# Redesigning a minibinder against a PABS domain-containing protein

The target is a PABS domain-containing protein from the Microgenomates group.

Target sequence: MSIISQLKKQFVPEIIAKLQSKYNGTIFVKDGYGSRYIHTEVSEVTQSGGITQNLWPPVLKKIALPRKSWLILGLAGGTLAKQISTHYSPSRMVGVEIDPVMIEIGKKYFALDQVPNLEIVESDANRFVMNSKHHFDYILVDLYLGDKIPNFISDPQFLNKLSRLGSYVVFNRLFYTPAMRRSAQEFTKSLSAYFSHIRLIRSLANLLIIARAKPDDI

Starting binder: EREEVRDVVRIFLQFFKSLKETNGKSGKGPEPMLAMLMRMRQFFQEFGDPDTDLIRAIDDLLRELLR

A model of the two together, with the target as the first chain:
């Protein structure tokens, strides 16, 4: 038919699946705008796929090296893990995700189970970090419940532990309302108590906060 | 058909401007509009004979949306 009809079809999202989660409520898997993506009933903030494919690369290009170890807090459907695996050949990668329905979606709709060198851990991210003894070259904190960030990310004990477990810790913050910007800026200021150097990158509608570990005696 | 597509895109971009204004007041996030604009930009850059004025208009909207 007409090229206008073909164009319109590309920009109408189609629901591929709806799944119920005790952590996220209804989770939608959609095809739209040229890609597959996940959001929850709480907000239209993309949890995996879609525009999140453009979110992390500016940070990864700045700091990522091949054959390093990675911890992802908030694996979701696995877009970030796939990007790291594809471009940096990690020596080890651990993805932590509290929601087993999100992991199921990642495996079924995003080929998450085909990402090499990825260990998937179904766990509360706070508990995983507080009990972990393994050091990672990169820790990526990508924890959102819809458009809300868990309170424990600002806890001094959590931040102190992250600073000992990771050479680099990167925090993803939504940054598109005045309240979100104020919250991200206040959080950024608090990080200097735990980390030696802070670098900021605006990416899409987010602020990515790169925090480098303090020089440590060991 | 090229001119017809160009006219539809222009009408769509004007309509999108109106939606952005309303959406900003409601406090909704920019992600659906961002995804749409990025895909439209990609589509016209890769498809046929790219219109630099349309690409520039899309880029201006993206810049404004992400300011």
């Amino acid at each position: 038919m007409s090229i206008i009809s073909q164009l319109k079809k590309q920009f109408v999202p189609e629901i591929i699946a709806k799944l119920q989660s005790k952590y996220n409520g209804t989770i939608f898997v959609k095809d739209g705008y040229g890609s597959r993506y996940i959001h929850t009933e709480v907000s239209e903030v993309t949890q995996s796929g879609g525009i999140t494919q453009n979110l992390w690369p500016p940070v990864l290009k700045k700091i990522a090296l091949p054959r390093k170890s990675w911890l992802i807090l908030g694996l979701a459907g696995g877009t970030l893990a796939k990007q790291i695996s594809t471009h940096y050949s990690p020596s080890r990668m651990v993805g932590v995700e509290i929601d087993p329905v999100m992991i199921e979606i990642g495996k079924k709709y995003f080929a998450l189970d085909q990402v090499p060198n990825l260990e998937i851990v179904e766990s509360d991210a706070n508990r995983f970090v507080m009990n972990s003894k393994h050091h990672f070259d990169y820790i990526l904190v990508d924890l959102y419940l819809g458009d809300k960030i868990p309170n424990f990310i600002s806890d001094p004990q959590f931040l102190n532990k992250l600073s000992r477990l990771g050479s680099y810790v990167v925090f993803n913050r939504l940054f598109y309302t005045p309240a979100m910007r104020r919250s991200a800026q206040e959080f950024t200021k608090s990080l200097s108590a735990y980390f030696s150097h802070i670098r900021l990158i605006r990416s899409l509608a987010n602020l990515l906060i790169i925090a480098r570990a303090k020089p440590d005696d060991i | 058909e090229r001119e017809e597509v160009r006219d539809v895109v222009r009408i769509f971009l004007q309509f999108f401007k109106s939606l952005k204004e309303t959406n900003g007041k409601s406090g909704k996030g920019p992600e659906p509009m961002l995804a749409m604009l990025m895909r439209m930009r990609q589509f016209f850059q890769e498809f046929g004979d790219p219109d630099t004025d349309l690409i520039r208009a899309i880029d201006d909207l993206l810049r404004e949306l992400l300011r």

All structures and outcomes here are computed predictions about the interface, not measurements.

## Pro32→Ser + Arg39→Tyr

Problem: Do serine and tyrosine in the binder's second helix help?

Solution: The candidate scores about level with the start, which remains the baseline. Tyr39 keeps arginine's contacts with the target's Tyr33 and Gly34, trading Phe11 for Leu7 and Gln10. Ser32 only grazes target Glu44, where proline packed, so gains and losses may cancel.

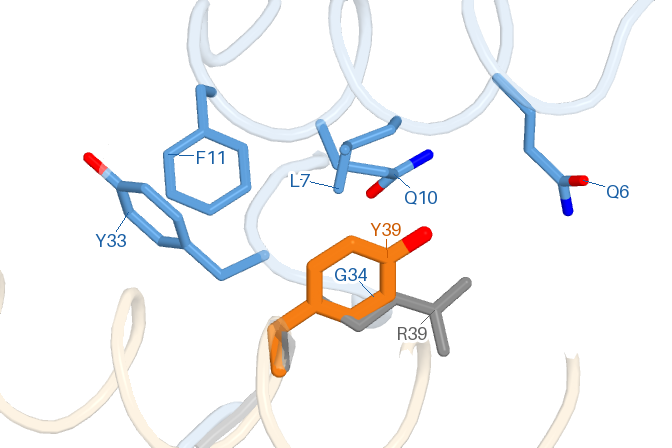
Arg39→Tyr, with the old side chain gray, the new one orange, and target residues including Leu7, Gln10 and Tyr33 blue. Only one of the repeated predictions is pictured each time, with dashes for its possible hydrogen bonds; the text follows the consensus of the predictions, so the two can differ.

## Glu1→His + Gly29→Met + Met40→Ile

Problem: What follows from two loop changes and isoleucine in helix 2?

Solution: This is a far poorer predicted binder. Glu1 lay against target Ile3, Met40 met Phe11, and Gly29 brushed Tyr176. The candidate cannot be placed reliably, leaving the cause unclear.

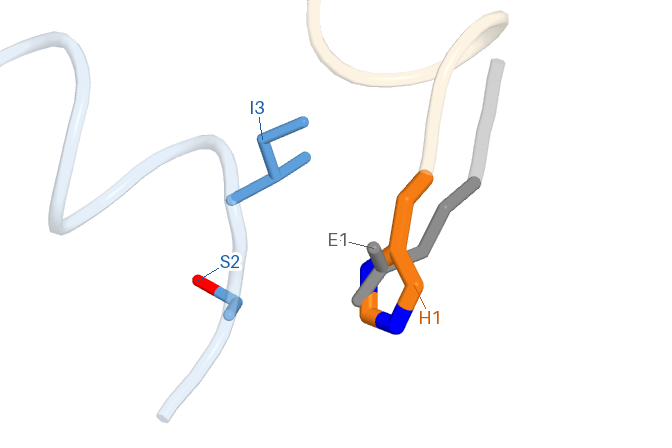
Glu1→His, overlaid on the earlier pose beside target Ser2 and Ile3.

## Pro30→Met + Leu66→Thr

Problem: How do methionine in helix 2 and threonine in helix 3 fare?

Solution: They score far below the baseline, with no dependable binding arrangement. Pro30 rested on target Tyr176, and Leu66 on Leu204 and Ala205. Small, polar threonine may cover that greasy patch poorly, though either change could be responsible.

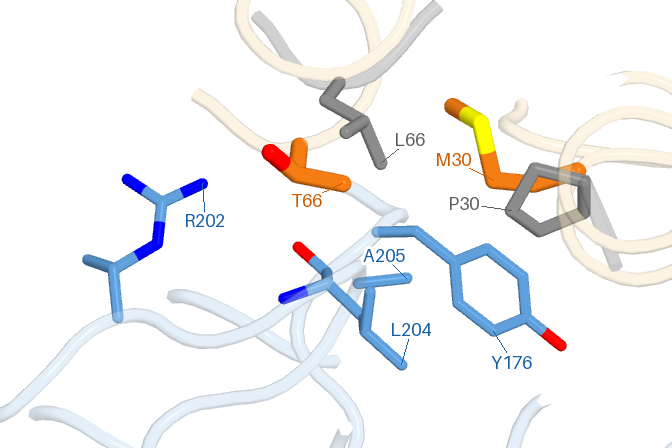
Leu66→Thr and Pro30→Met with target Tyr176, Arg202, Leu204 and Ala205.

## Val8→Phe + Arg39→Tyr

Problem: What do aromatic rings in helices 1 and 2 do?

Solution: The candidate is expected to be a stronger binder and becomes the baseline. Val8 met target Ile4; Phe8 also reaches Leu7 and Lys8. Tyr39 again adds target Leu7 and Gln10, this time keeping Phe11. Together, the rings plausibly bury more of the target's largely hydrophobic N-terminal helix.

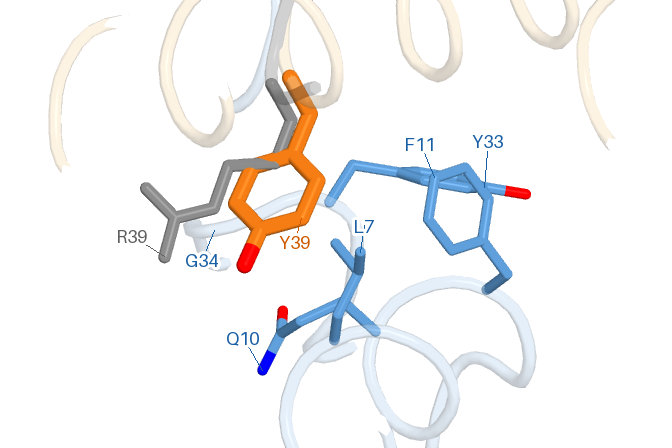
Arg39→Tyr among target Leu7, Gln10, Phe11, Tyr33 and Gly34.

## Glu1→Thr + Met36→His + Leu66→Phe

Problem: What about changing the N-terminus and helices 2 and 3 together?

Solution: The combination is computed to be highly unfavorable, and its placement is uncertain. Glu1 hydrogen-bonded to the backbone of target Ile3, Met36 contacted Phe11 and Tyr33, and Leu66 covered Leu204 and Ala205. No single change can be blamed.

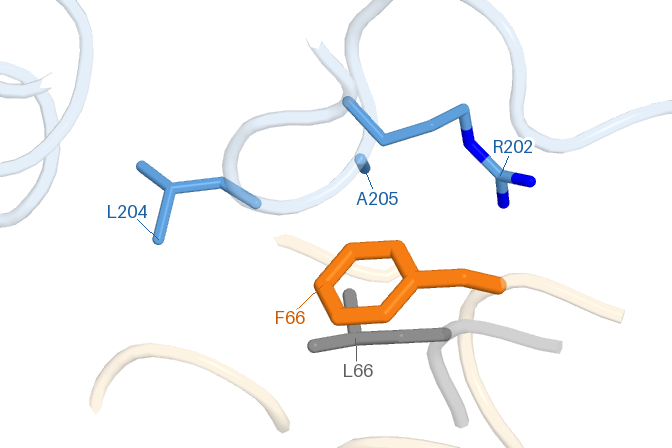
Leu66→Phe beside target Arg202, Leu204 and Ala205.

## Pro30→Phe + Phe47→Tyr + Arg63→Ala

Problem: Does it pay to alter both ends of helix 2 and trim an arginine in helix 3?

Solution: The candidate outperforms the baseline in silico, and all three changes carry forward. Phe30 keeps proline's contact with target Tyr176, adding Ala205 and a backbone hydrogen bond to Glu44. Tyr47 settles against target Ile3, where Phe47 had no steady contact in the baseline. Position 63 lacks steady contacts before and after, so the rings seem the likelier contributors.

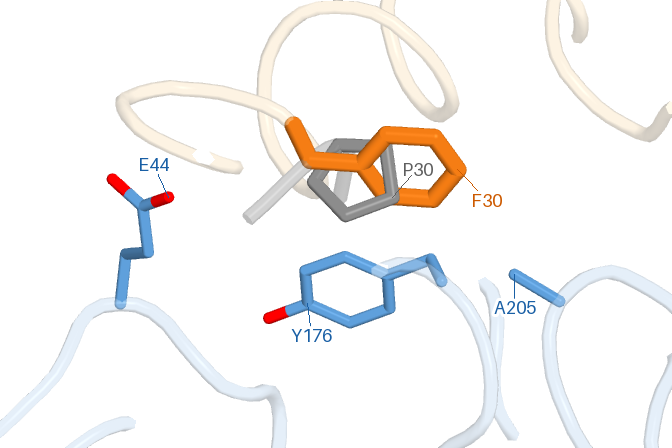
Pro30→Phe with target Glu44, Tyr176 and Ala205.

## Phe8→Asn + Glu31→Thr

Problem: How do small polar residues fare in helices 1 and 2?

Solution: A much weaker binder is expected, with no trustworthy pose. Phe8 covered target Leu7, Lys8 and Phe11, while Glu31 hydrogen-bonded to the side chain and backbone of target Thr46. The shorter replacements probably cannot reproduce these interactions.

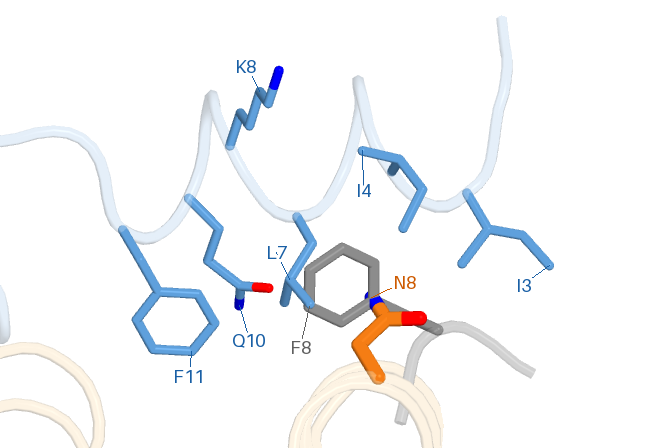
Phe8→Asn facing target Ile4, Leu7, Lys8 and Phe11.

## Glu4→Met + Tyr39→Ile

Problem: What about nonpolar replacements in those same helices?

Solution: The candidate underperforms badly in silico and finds no convincing position. Glu4 touched target Ile4, and Tyr39 bridged the target's N-terminal helix and Tyr33 loop. Isoleucine may be too short for that span, although its effect is not isolated.

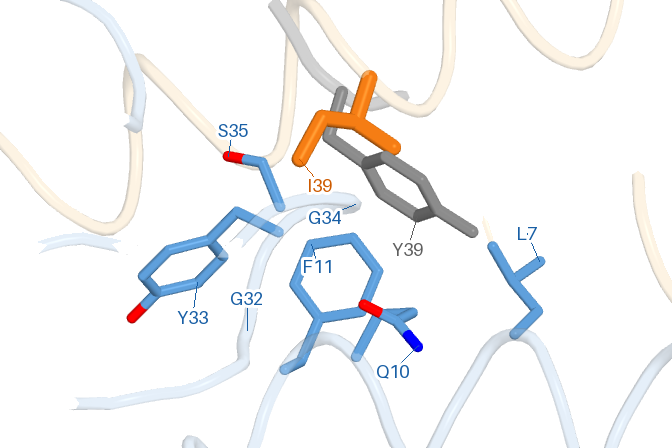
Tyr39→Ile, overlaid on the earlier pose near target Leu7, Gln10, Phe11 and Tyr33.

## Phe8→Leu + Met36→Ser

Problem: What happens when these side chains in helices 1 and 2 shrink?

Solution: Predicted binding is essentially unchanged, and the baseline stays. Leu8 keeps target Leu7 and Lys8 but loses Phe11. Ser36 meets target Phe11 and Tyr33 as methionine did, suggesting this position need not be large or hydrophobic.

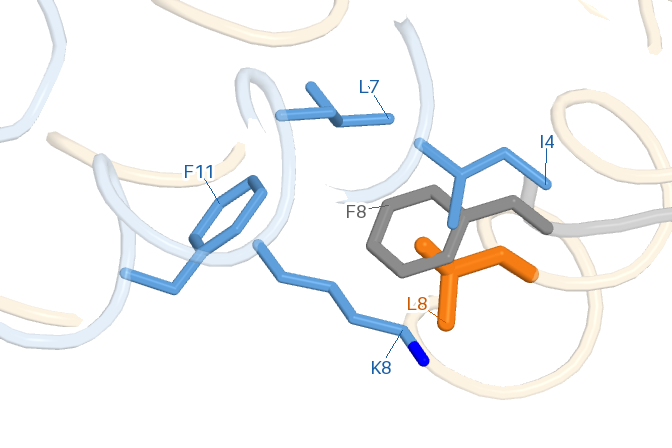
Phe8→Leu beside target Ile4, Leu7, Lys8 and Phe11.

## Met36→Gln + Phe43→Leu

Problem: Do glutamine and leucine suit helix 2?

Solution: The pair scores far below the baseline. Gln36 retains methionine's contacts and adds a hydrogen bond to target Tyr33. Leu43 keeps target Leu7 but exchanges Ile3 for Phe11, and the binder's Tyr39 loses Leu7. Disturbed packing may outweigh the new bond.

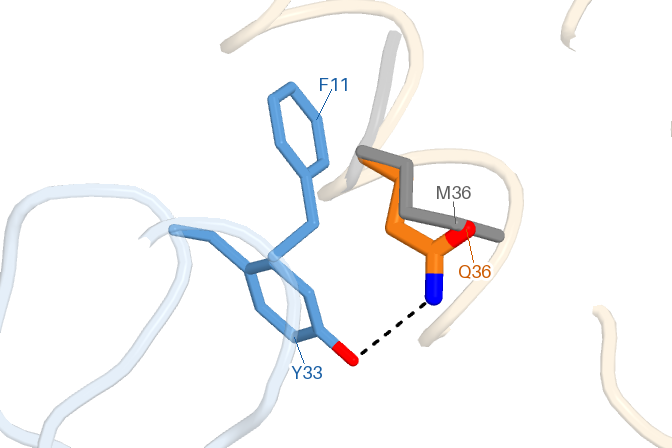
Met36→Gln with target Phe11 and Tyr33.

## Leu34→Tyr + Arg67→Ile

Problem: What comes of tyrosine in helix 2 and isoleucine at the C-terminus?

Solution: The result is a much poorer predicted binder. Tyr34 keeps target Ile51 and adds Leu204, but the binder's Met38 loses Ile51 and Asn54, perhaps crowded by the ring. Ile67 merely skims target Arg181, losing Arg67's backbone hydrogen bond.

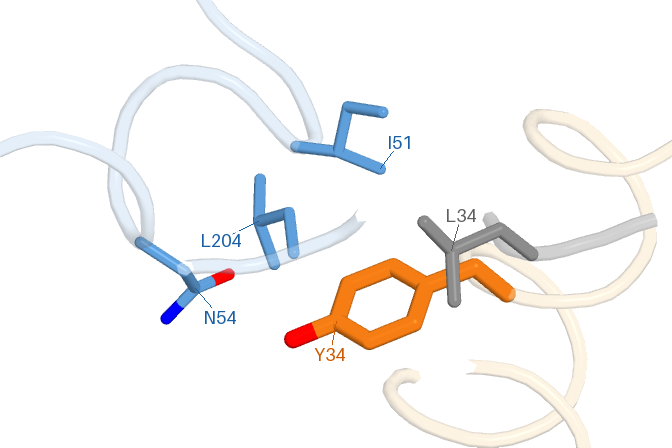
Leu34→Tyr near target Ile51, Asn54 and Leu204.

## Glu31→Phe + Phe43→Leu

Problem: What if helix 2 gains one ring and loses another?

Solution: The exchange is computed to be unfavorable. Phe31 spreads across target residues including Ile51, Leu174 and Tyr176, but forfeits glutamate's hydrogen bonds to Thr46. Leu43 again loses target Ile3. Broader nonpolar contact apparently fails to offset these losses.

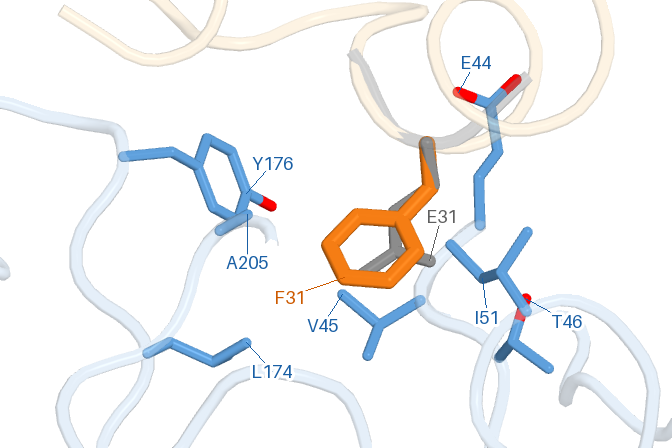
Glu31→Phe among target Val45, Thr46, Ile51, Leu174 and Tyr176.

## Phe12→Lys + Met36→Gln

Problem: How do long polar side chains fare in helices 1 and 2?

Solution: This candidate scores above the baseline and replaces it. Both positions still touch target Phe11, and Gln36 keeps Tyr33, so local contacts do not explain the gain. Elsewhere, Phe8 regains target Ile4, and Arg67 adds a backbone hydrogen bond to target Arg202. Glutamine's acceptance here points to Leu43 as the likelier liability in their earlier pairing.

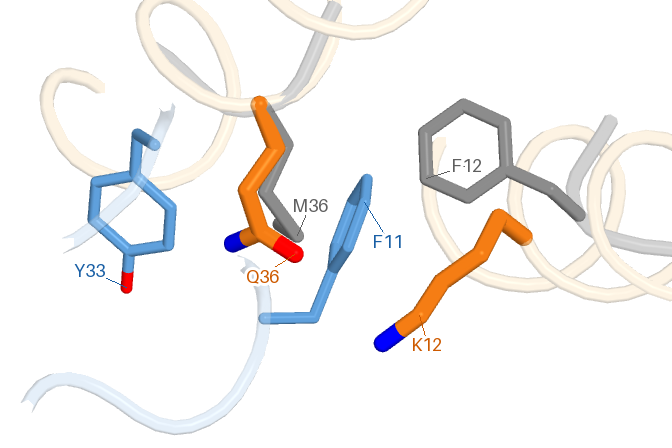
Met36→Gln and Phe12→Lys beside target Phe11 and Tyr33.

## Gly27→Pro + Glu31→Pro

Problem: What do prolines do in helix 2 and the loop before it?

Solution: They are expected to give a weaker binder. Gly27 hardly reached target Tyr176 and Thr177; Pro27 makes a backbone hydrogen bond to the former and leans on the latter. However, Pro31 cannot supply glutamate's hydrogen bonds to target Thr46, a plausible cause of the decline.

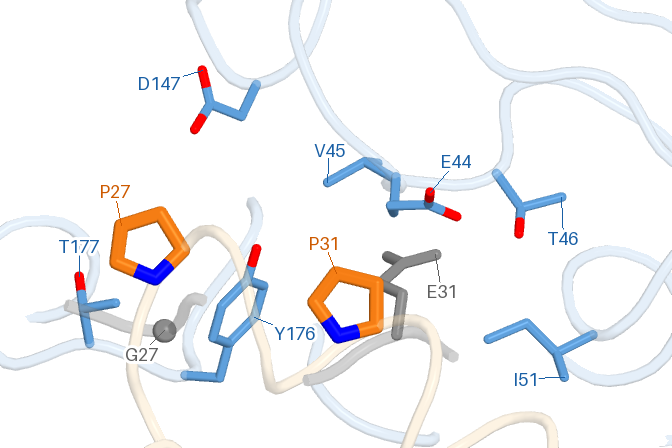
Glu31→Pro and Gly27→Pro with target Glu44, Thr46, Tyr176 and Thr177.

## Val5→Ile + Gly27→Pro + Glu31→Pro

Problem: What if isoleucine in helix 1 accompanies those prolines?

Solution: The candidate scores far below the baseline. The bonds to target Thr46 are again missing, while Ile5 extends valine's contact with target Ile4 to Ile3 and Leu7. Compared with the prolines alone, isoleucine appears to deepen the loss, which its added contacts do not explain.

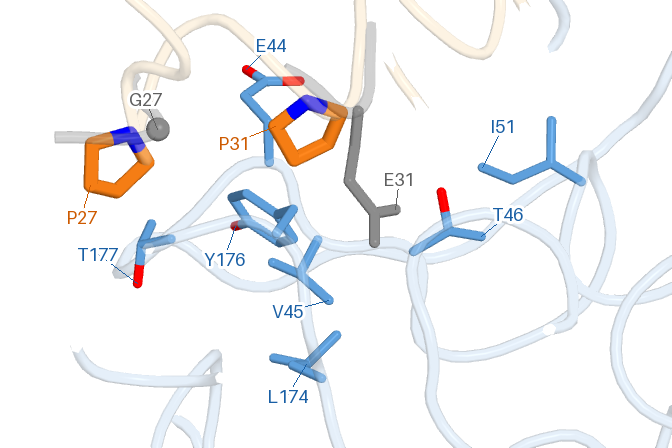
Glu31→Pro and Gly27→Pro near target Val45, Thr46, Leu174 and Tyr176.

## What the predictions favor

The best design, a far better predicted binder than the start, carries Val8→Phe + Phe12→Lys + Pro30→Phe + Met36→Gln + Arg39→Tyr + Phe47→Tyr + Arg63→Ala.

Final binder: EREEVRDFVRIKLQFFKSLKETNGKSGKGFEPMLAQLMYMRQFFQEYGDPDTDLIRAIDDLLAELLR

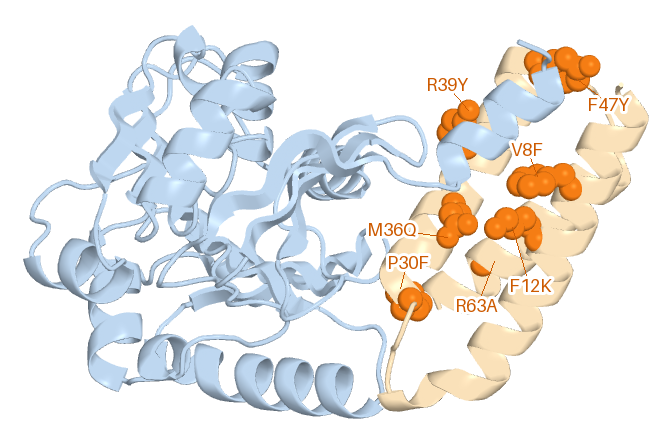
The final complex, with the target pale blue, the binder pale orange and changed side chains as orange spheres.

The predictions favor aromatic coverage of the target's N-terminal helix, from Ile3 to Phe11, by binder Phe8, Tyr39, Phe43 and Tyr47, with Tyr39 also reaching the Tyr33 loop. Leucine seems tolerable at position 8, and positions 12 and 36 accept polar side chains.

Elsewhere, they favor a ring at binder position 30 against target Tyr176, glutamate at 31 to hydrogen-bond with target Thr46, and nonpolar Leu34, Met38 and Leu66 around target Ile51 and Leu204. The binder's Arg67 adds backbone hydrogen bonds to target Arg181 and Arg202.

Every candidate replacing Glu31, Phe43 or Leu66 underperforms in silico, as do those carrying Ile5, Asn8, Tyr34 or Ile39. Because changes come in groups, these are cautions rather than individual verdicts, but they argue against trading established hydrogen bonds and packing simply for more contact.